# Tuning a minibinder against a Vulcanimicrobiota hemerythrin

How do you grip a surface lined with carboxylates? Acidic side chains attract arginine and lysine, but water competes for every salt bridge, and burying an unpaired charge is costly. That was the problem on this hemerythrin from a Vulcanimicrobiota bacterium, whose largely helical site mixed many acidic residues with a nonpolar patch and a few basic groups.

Target sequence, possibly one domain of the protein: MDVLTMLTEDHNKVRALFEKVEKLGDRATSGRRSLFQQIDEELTLHSQLEEKIFYPAFKKRAKKSDEKDEVLEAYEEHAVAKRLIKELEKLEPTDERYKAKLQVLMEAVKHHADEEEKEMFPMARDLFNRKELEEMGERVAAGKERAGAPVKG

The starting binder had 93 residues and met the site with two helices.

Starting sequence: MAHFRTRRDRLRRRRLRNRRQFFRELRQDFLRRLQRAIDQLNAVDDDLRRSSGSSDAARRRLRRRRSRLRRKIRRKIRVLARIRRLQNRVFRQ

Backbone model:
Amino acid sequence: MDVLTMLTEDHNKVRALFEKVEKLGDRATSGRRSLFQQIDEELTLHSQLEEKIFYPAFKKRAKKSDEKDEVLEAYEEHAVAKRLIKELEKLEPTDERYKAKLQVLMEAVKHHADEEEKEMFPMARDLFNRKELEEMGERVAAGKERAGAPVKG
Amino acid sequence: MAHFRTRRDRLRRRRLRNRRQFFRELRQDFLRRLQRAIDQLNAVDDDLRRSSGSSDAARRRLRRRRSRLRRKIRRKIRVLARIRRLQNRVFRQ
């Protein structure tokens, strides 16, 4: 499976978690925290693999200014999401700010995913051949496997 | 006349100010990225106006970049609008 398809599947998994958050009632603080923890896990691994494997390869191959701008902006968008995640980790789920900050995180991540899928990934299909995309996909899959077992307790 | 304020009221107002600053700073990050895209679009429009002697391929590349920047700008405007509505909902003042 090529890396762009894998990364898009990660985005859809996160979007499904966002949909679950949006269906929660205002008082579902435990459910909101549980979903945030799943979102945190998914985004942290996804972002690490993009920054370790995909973004460096894209940056090395990019020649045009708009390609270079896309990868630099992608790093900036990761920094925003990481900051929001760290702030949410510090809040009690009963804090009145928690729901609003989680909604802001979700908007920032949806924007980032849309930018990648609509701009960066089409550029990557021009920059890399099928075999190169599949090789990056294998590396991402291996990275997910190494991260795989949940830590209990 | 200022009303007597309790410790609880002072802490509540401080929390409200901190939440407003957080949203303001986040919006400023998105606004900076929006402004950067607008500046890039203006530069592409300028390049297109000066490109009458350029090859058809060069002009096509500029038009594709213009279209891409317009899409990026529309997406950023939508996100900023959603963040503003979320901020207003939280801080009804």

All structures and binding effects described here were computed, and none was measured in a laboratory. At each step, a script applied one or more swaps to the best design so far, called the reference, and the variant was compared with it.

## Step 1: Arg68Tyr

Arg68, on the binder's second helix, formed salt bridges with target Asp66 and Glu119 and lay against Met123. With tyrosine there, the design was expected to be a stronger binder, and it became the reference.

The ring contacted target Asp66, Asp69, Glu70, Glu119 and Met123, and the residue hydrogen-bonded to Glu70. Broad packing with a polar tip probably outweighed the lost ion pairs, although neighbouring contacts shifted too.

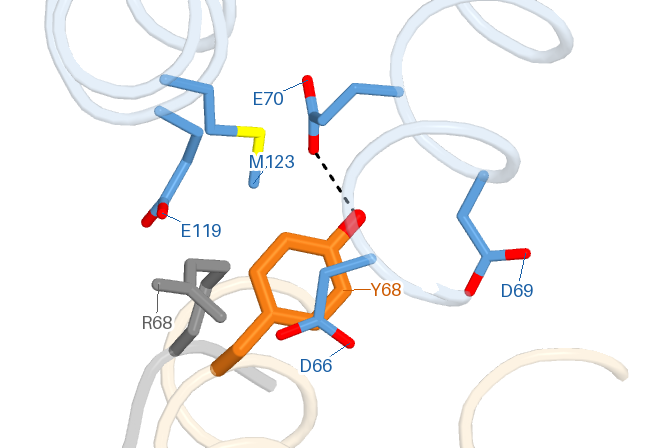
Arg68Tyr beside target Asp66, Asp69, Glu70, Glu119 and Met123, with the old side chain gray, the new one orange and target residues blue. These views use one predicted model apiece and draw its polar contacts as dashes; the discussion ignores those that don't recur across predictions.

## Step 2: Phe23Ala

On the first helix, binder Phe23 rested on target Ala100 and Val104. Trimming it to alanine was predicted to be harmless, but brought no gain and was not kept.

Alanine made no lasting contact with the target. The ring was apparently dispensable, perhaps because binder Leu26 also covered Val104.

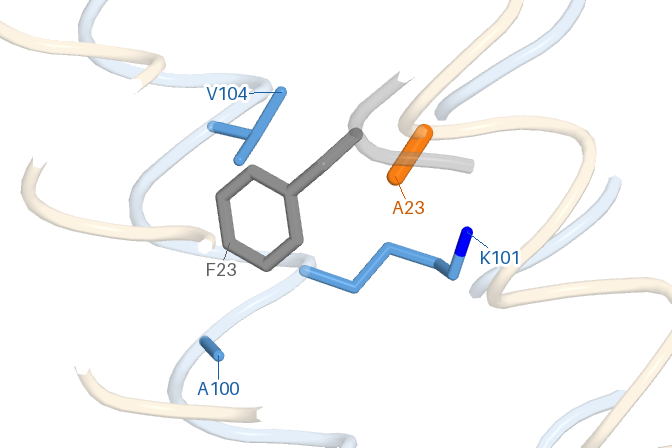
Phe23Ala near target Ala100, Lys101 and Val104.

## Step 3: Phe30Tyr

Binder Phe30, further along that helix, touched target Ala108 and His111. Adding a hydroxyl left predicted binding about the same, so phenylalanine stayed.

Tyrosine held on to His111 but lost Ala108. Its hydroxyl found no hydrogen-bond partner on the target, which may be why it added nothing.

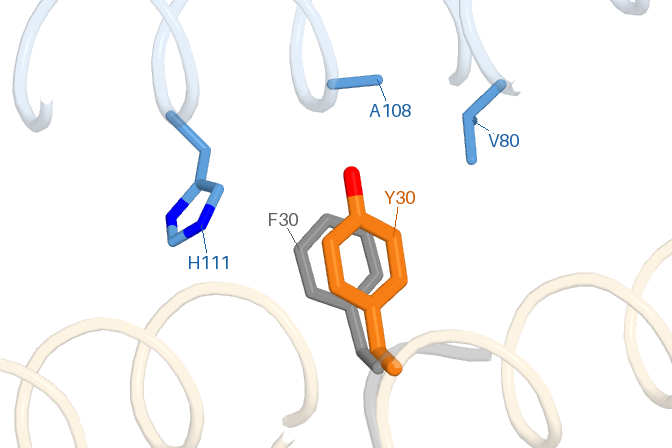
Phe30Tyr with target Val80, Ala108 and His111.

## Step 4: Arg64Tyr/Tyr68Ala/Leu69Glu

All three swaps fell on the second helix. Binder Arg64 and Leu69 only grazed target Asp66 and Asp69, respectively, while Tyr68 made the broad contact described above. The combination was predicted to be very harmful and was dropped.

The variant could not be placed reliably on the target. Losing the ring at 68 was a plausible cause, but so was adding a glutamate near target Asp69, and the effects could not be separated.

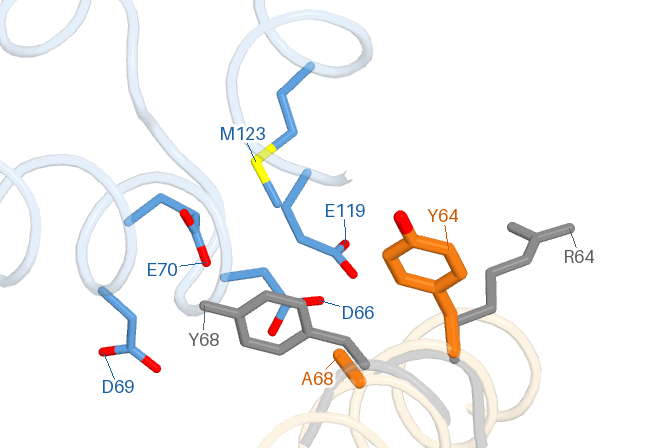
Tyr68Ala and Arg64Tyr, laid onto the earlier design's pose, with target Asp66, Asp69, Glu70, Glu119 and Met123.

## Step 5: Lys76Leu

Lys76, on the binder's second helix, paired with target Glu73. The leucine variant was expected to be a much weaker binder, and the reference stood.

Leucine leaned on target His111, the salt bridge vanished, and binder Lys72 stopped packing against Glu73. A branched hydrocarbon may have suited this polar spot poorly, though those contacts alone did not explain so large a drop.

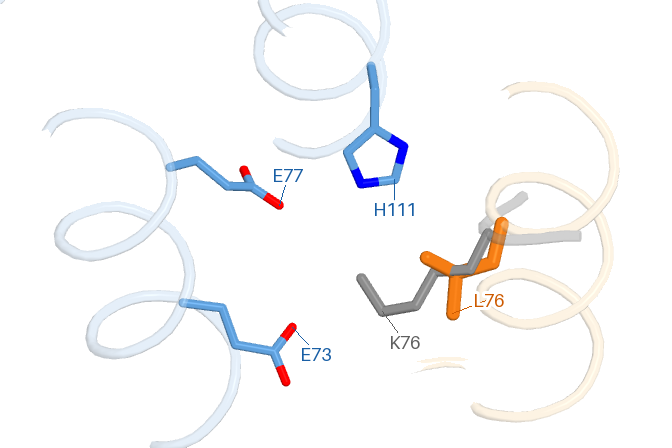
Lys76Leu among target Glu73, Glu77 and His111.

## Step 6: Asn18Arg

Asn18, on the binder's first helix, had no consistent partner on the target. Arginine was predicted to be neither helpful nor harmful, and was not adopted.

The new charge sat near target Arg97. Any repulsion was presumably mild because a flexible side chain at the rim can stay hydrated.

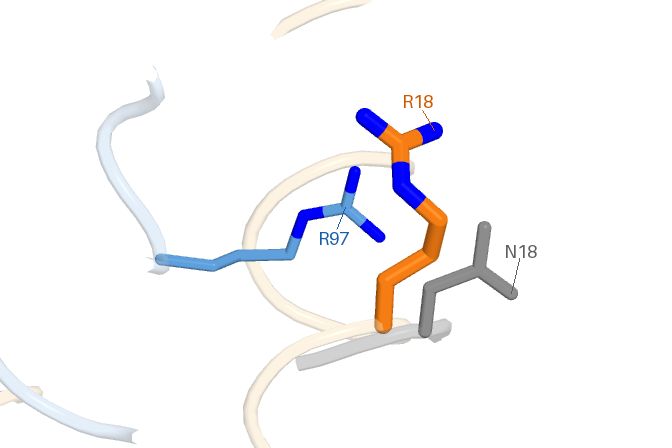
Asn18Arg next to target Arg97.

## Step 7: Tyr68Asn/Arg82Asn/Arg89Thr

Along the second helix, binder Tyr68 covered the patch from target Asp66 to Met123, Arg82 paired with target Glu107 close to Lys110, and Arg89 had no regular contact. A far weaker binder was expected from these swaps, and none was retained.

No trustworthy binding pose emerged. As in step 4, the ring at 68 was gone, but two positive charges went with it, so the blame could not be assigned.

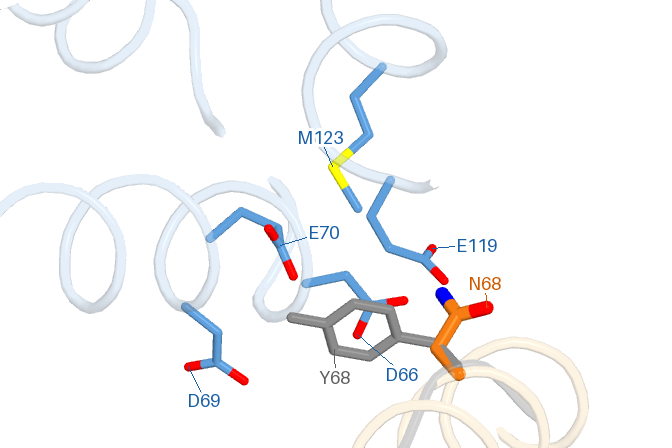
Tyr68Asn, laid onto the earlier design's pose, with target Asp66, Asp69, Glu70, Glu119 and Met123.

## Step 8: Arg33Met

Arg33, on the binder's first helix, lay against target Glu76 and formed a salt bridge with Glu77. Methionine was predicted to be helpful, and this design became the reference.

It packed across target Glu73, Glu76 and Glu77. Nearby, binder Asp29 reached target Val80 and binder Arg32 paired with Glu76. Glutamate has two methylene groups beneath its charge, and covering these stems may have been worth more than the original ion pair.

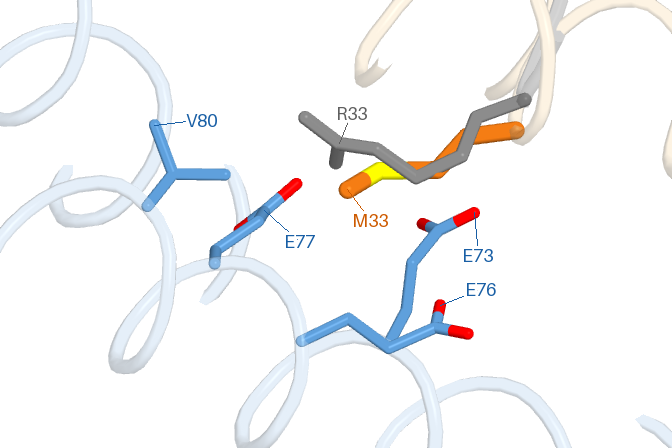
Arg33Met with target Glu73, Glu76, Glu77 and Val80.

## Step 9: Lys72Tyr

Binder Lys72, one turn beyond Tyr68, both packed against target Glu73 and paired with its charge. Here tyrosine was predicted to be severely harmful, so lysine remained.

The modelled complex was too uncertain for its contacts to be read. This position, surrounded by carboxylates, probably needed a slender cation, even though a ring had suited the turn before it.

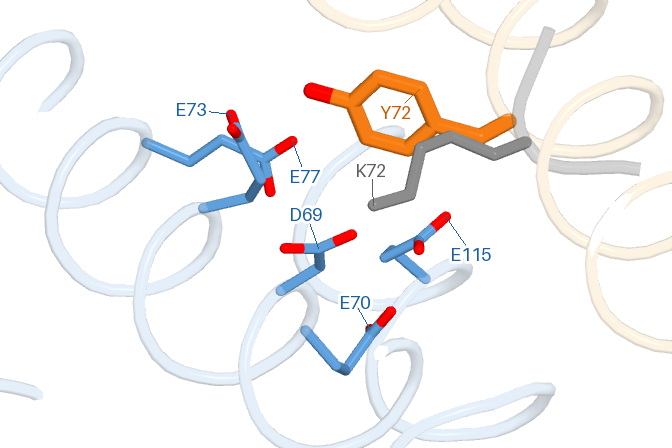
Lys72Tyr amid target Asp69, Glu70, Glu73, Glu77 and Glu115.

## Step 10: Arg36Glu/Gln40Arg/Lys72Asn

On the first helix, binder Arg36 paired with target Glu76 and Gln40 brushed Asp69, while Lys72 on the second held Glu73. The triple variant was expected to be a weaker binder and was set aside.

Binder Arg40 gained a salt bridge to target Asp69, and Asn72 hydrogen-bonded to Glu73 and Glu115. However, binder Glu36 now faced the like charge of Glu76, and Tyr68 lost several contacts. Repulsion and the missing lysine charge could each have contributed.

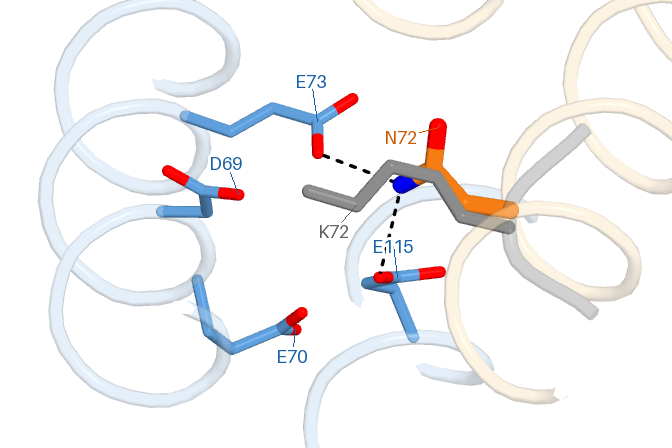
Lys72Asn with target Asp69, Glu70, Glu73 and Glu115.

## Step 11: Phe22Val/Met33Phe/Val79Leu

Binder Phe22 touched target Lys101, Met33 lay across Glu73, Glu76 and Glu77, and Val79, on the second helix, met His111. Together the swaps were predicted to be helpful, and all three entered the reference.

Val22 nestled against target Arg97, Ala100, Lys101 and Val104. Phe33 covered Glu76 and Val80, and Leu79 reached Glu107 as well as His111. Binder Asn18 also gained contacts with target Glu96 and Arg97. The smaller residue at 22 may have let the first helix settle closer, but no swap could be credited alone.

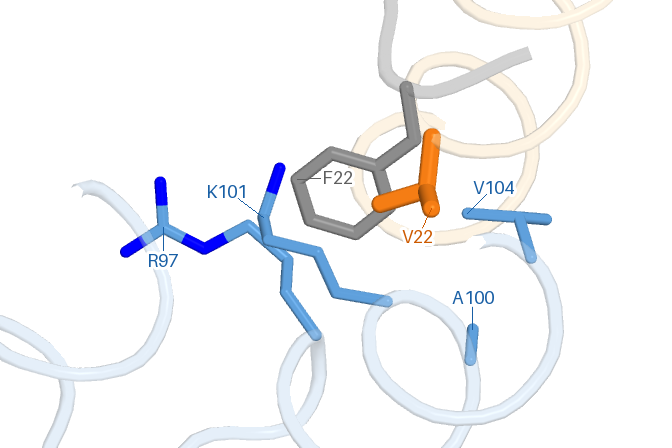
Phe22Val against target Arg97, Ala100, Lys101 and Val104.

## Step 12: Arg15Lys/Asn18Arg/Lys76Tyr

Binder Arg15 touched target Glu96, while Asn18 hydrogen-bonded to it and contacted Arg97. Binder Lys76 now paired with Glu73 and Glu77 and hydrogen-bonded to His111. The set was predicted to be harmless, without benefit, and the reference was unchanged.

Lys15 still touched Glu96, and Arg18 formed a salt bridge with it, though close to Arg97. Tyr76 packed on His111 and made no ion pairs. Charge at 76 therefore seemed dispensable in this setting. Tyrosine may have fitted better than leucine, or other swaps may have compensated.

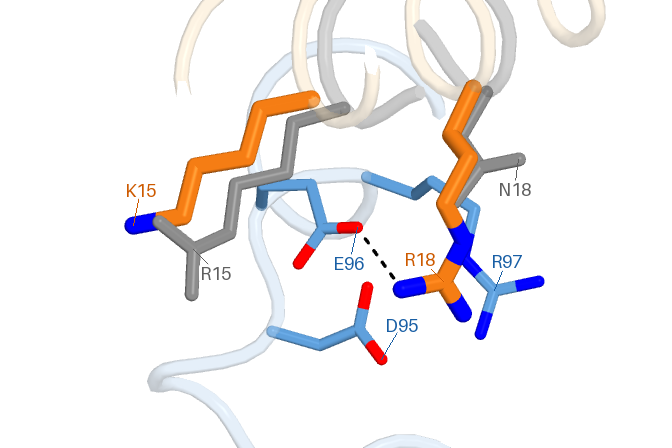
Asn18Arg and Arg15Lys near target Asp95, Glu96 and Arg97.

## Step 13: Gln93Leu

Gln93, the binder's last residue, sat in a loop and scarcely reached target Asp26. No real change in binding was expected with leucine, and it was not kept.

Leucine found no stable contact, suggesting that the tail lay outside the working interface.

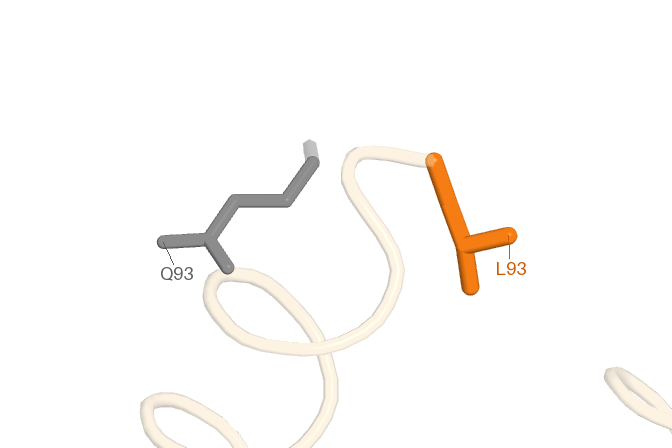
Gln93Leu, with the old binder laid onto the new pose and no target residue close enough to draw.

## Step 14: Leu86Arg

Leu86, late in the binder's second helix, rested on target Gln103 and Glu107. Arginine was predicted to be harmless but no improvement, so leucine stayed.

Arginine preserved both contacts and added salt bridges to target Glu22 and Glu107. Exposure to water and the nearby positive charge of target Lys110 may have cancelled their value.

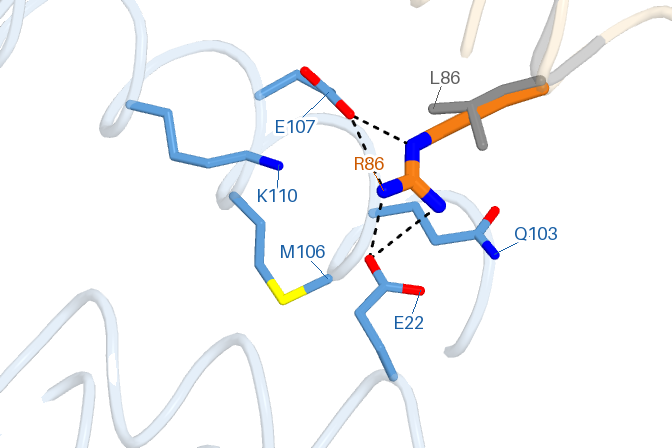
Leu86Arg with target Glu22, Gln103, Met106, Glu107 and Lys110.

## Step 15: Arg19Gln/Lys76Tyr/Leu86Arg

Binder Arg19 touched target Glu96, Lys76 engaged Glu73, Glu77 and His111, and Leu86 lay on Gln103 and Glu107. This variant was expected to bind about as well as the reference and did not replace it.

Gln19 hydrogen-bonded to the backbone of target Glu96, while Tyr76 and Arg86 repeated their earlier contacts. Tyrosine at 76 was again tolerated, although again alongside new salt bridges that could have masked a cost.

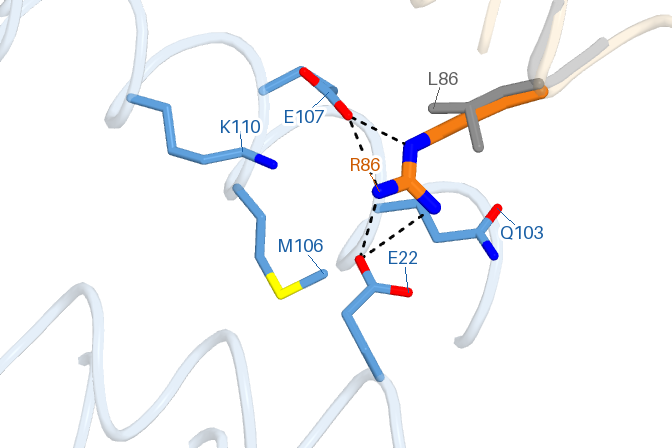
Leu86Arg in the triple variant, with target Glu22, Gln103, Met106, Glu107 and Lys110.

## Step 16: Ala37Asn

Ala37, on the binder's first helix, made no sustained contact with the target. The swap to asparagine was predicted to be neutral and was not carried forward.

Asn37 hydrogen-bonded to target Glu73, but binder Lys72 lost its packing there and Lys76 lost its salt bridge to Glu77. The new bond seemed merely to reshuffle an already busy polar network.

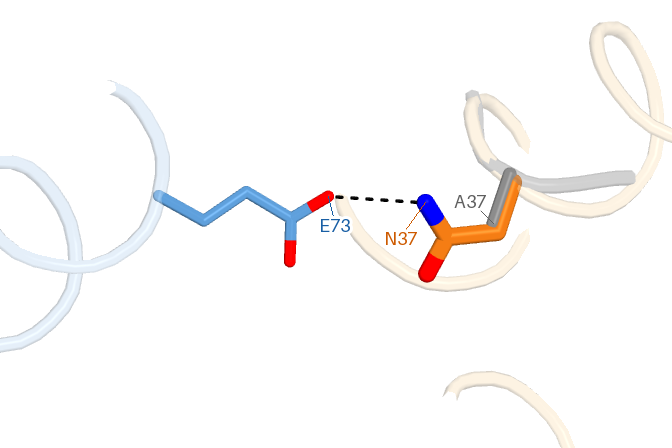
Ala37Asn beside target Glu73.

## The resulting design

The best design came from step 11 and differed from the start by Phe22Val/Arg33Phe/Arg68Tyr/Val79Leu. It was expected to be a far stronger binder than the starting design, and its interface was modelled with confidence.

Final sequence: MAHFRTRRDRLRRRRLRNRRQVFRELRQDFLRFLQRAIDQLNAVDDDLRRSSGSSDAARRRLRRRRSYLRRKIRRKIRLLARIRRLQNRVFRQ

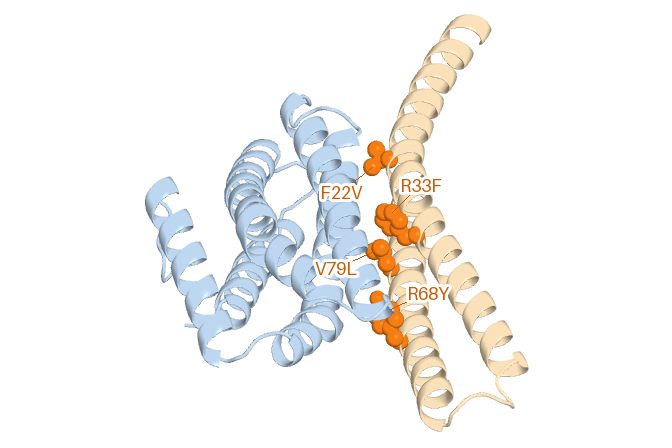
The final complex, with the target pale blue, the binder pale orange and the side chains that differ from the start shown as orange spheres.

## What this target wants

The predictions favored uncharged packing at selected points on this acidic face. The clearest cases were tyrosine at binder position 68, spread between target Asp66, Glu70 and Met123, and a hydrophobic residue at 33 over target Glu76. Val22 on the target's Ala100 and Val104 and Leu79 against His111 were favored only as a set with Phe33. Binder Leu26, Phe30 and Ile83 rounded out the nonpolar contact.

Around this packing, the modelled interface retained cations at binder positions 36, 65, 71, 72, 75, 76 and 82, facing target carboxylates. Lysine was the favored choice at 72. At 76 it was the safe one, with tyrosine tolerated in combinations.

The predictions argued against tyrosine at 72 and leucine at 76 and, less directly, against small residues at 68 or new acids facing the target's acids. Extra polar contacts from positions 18, 19, 37 and 86 brought no predicted gain.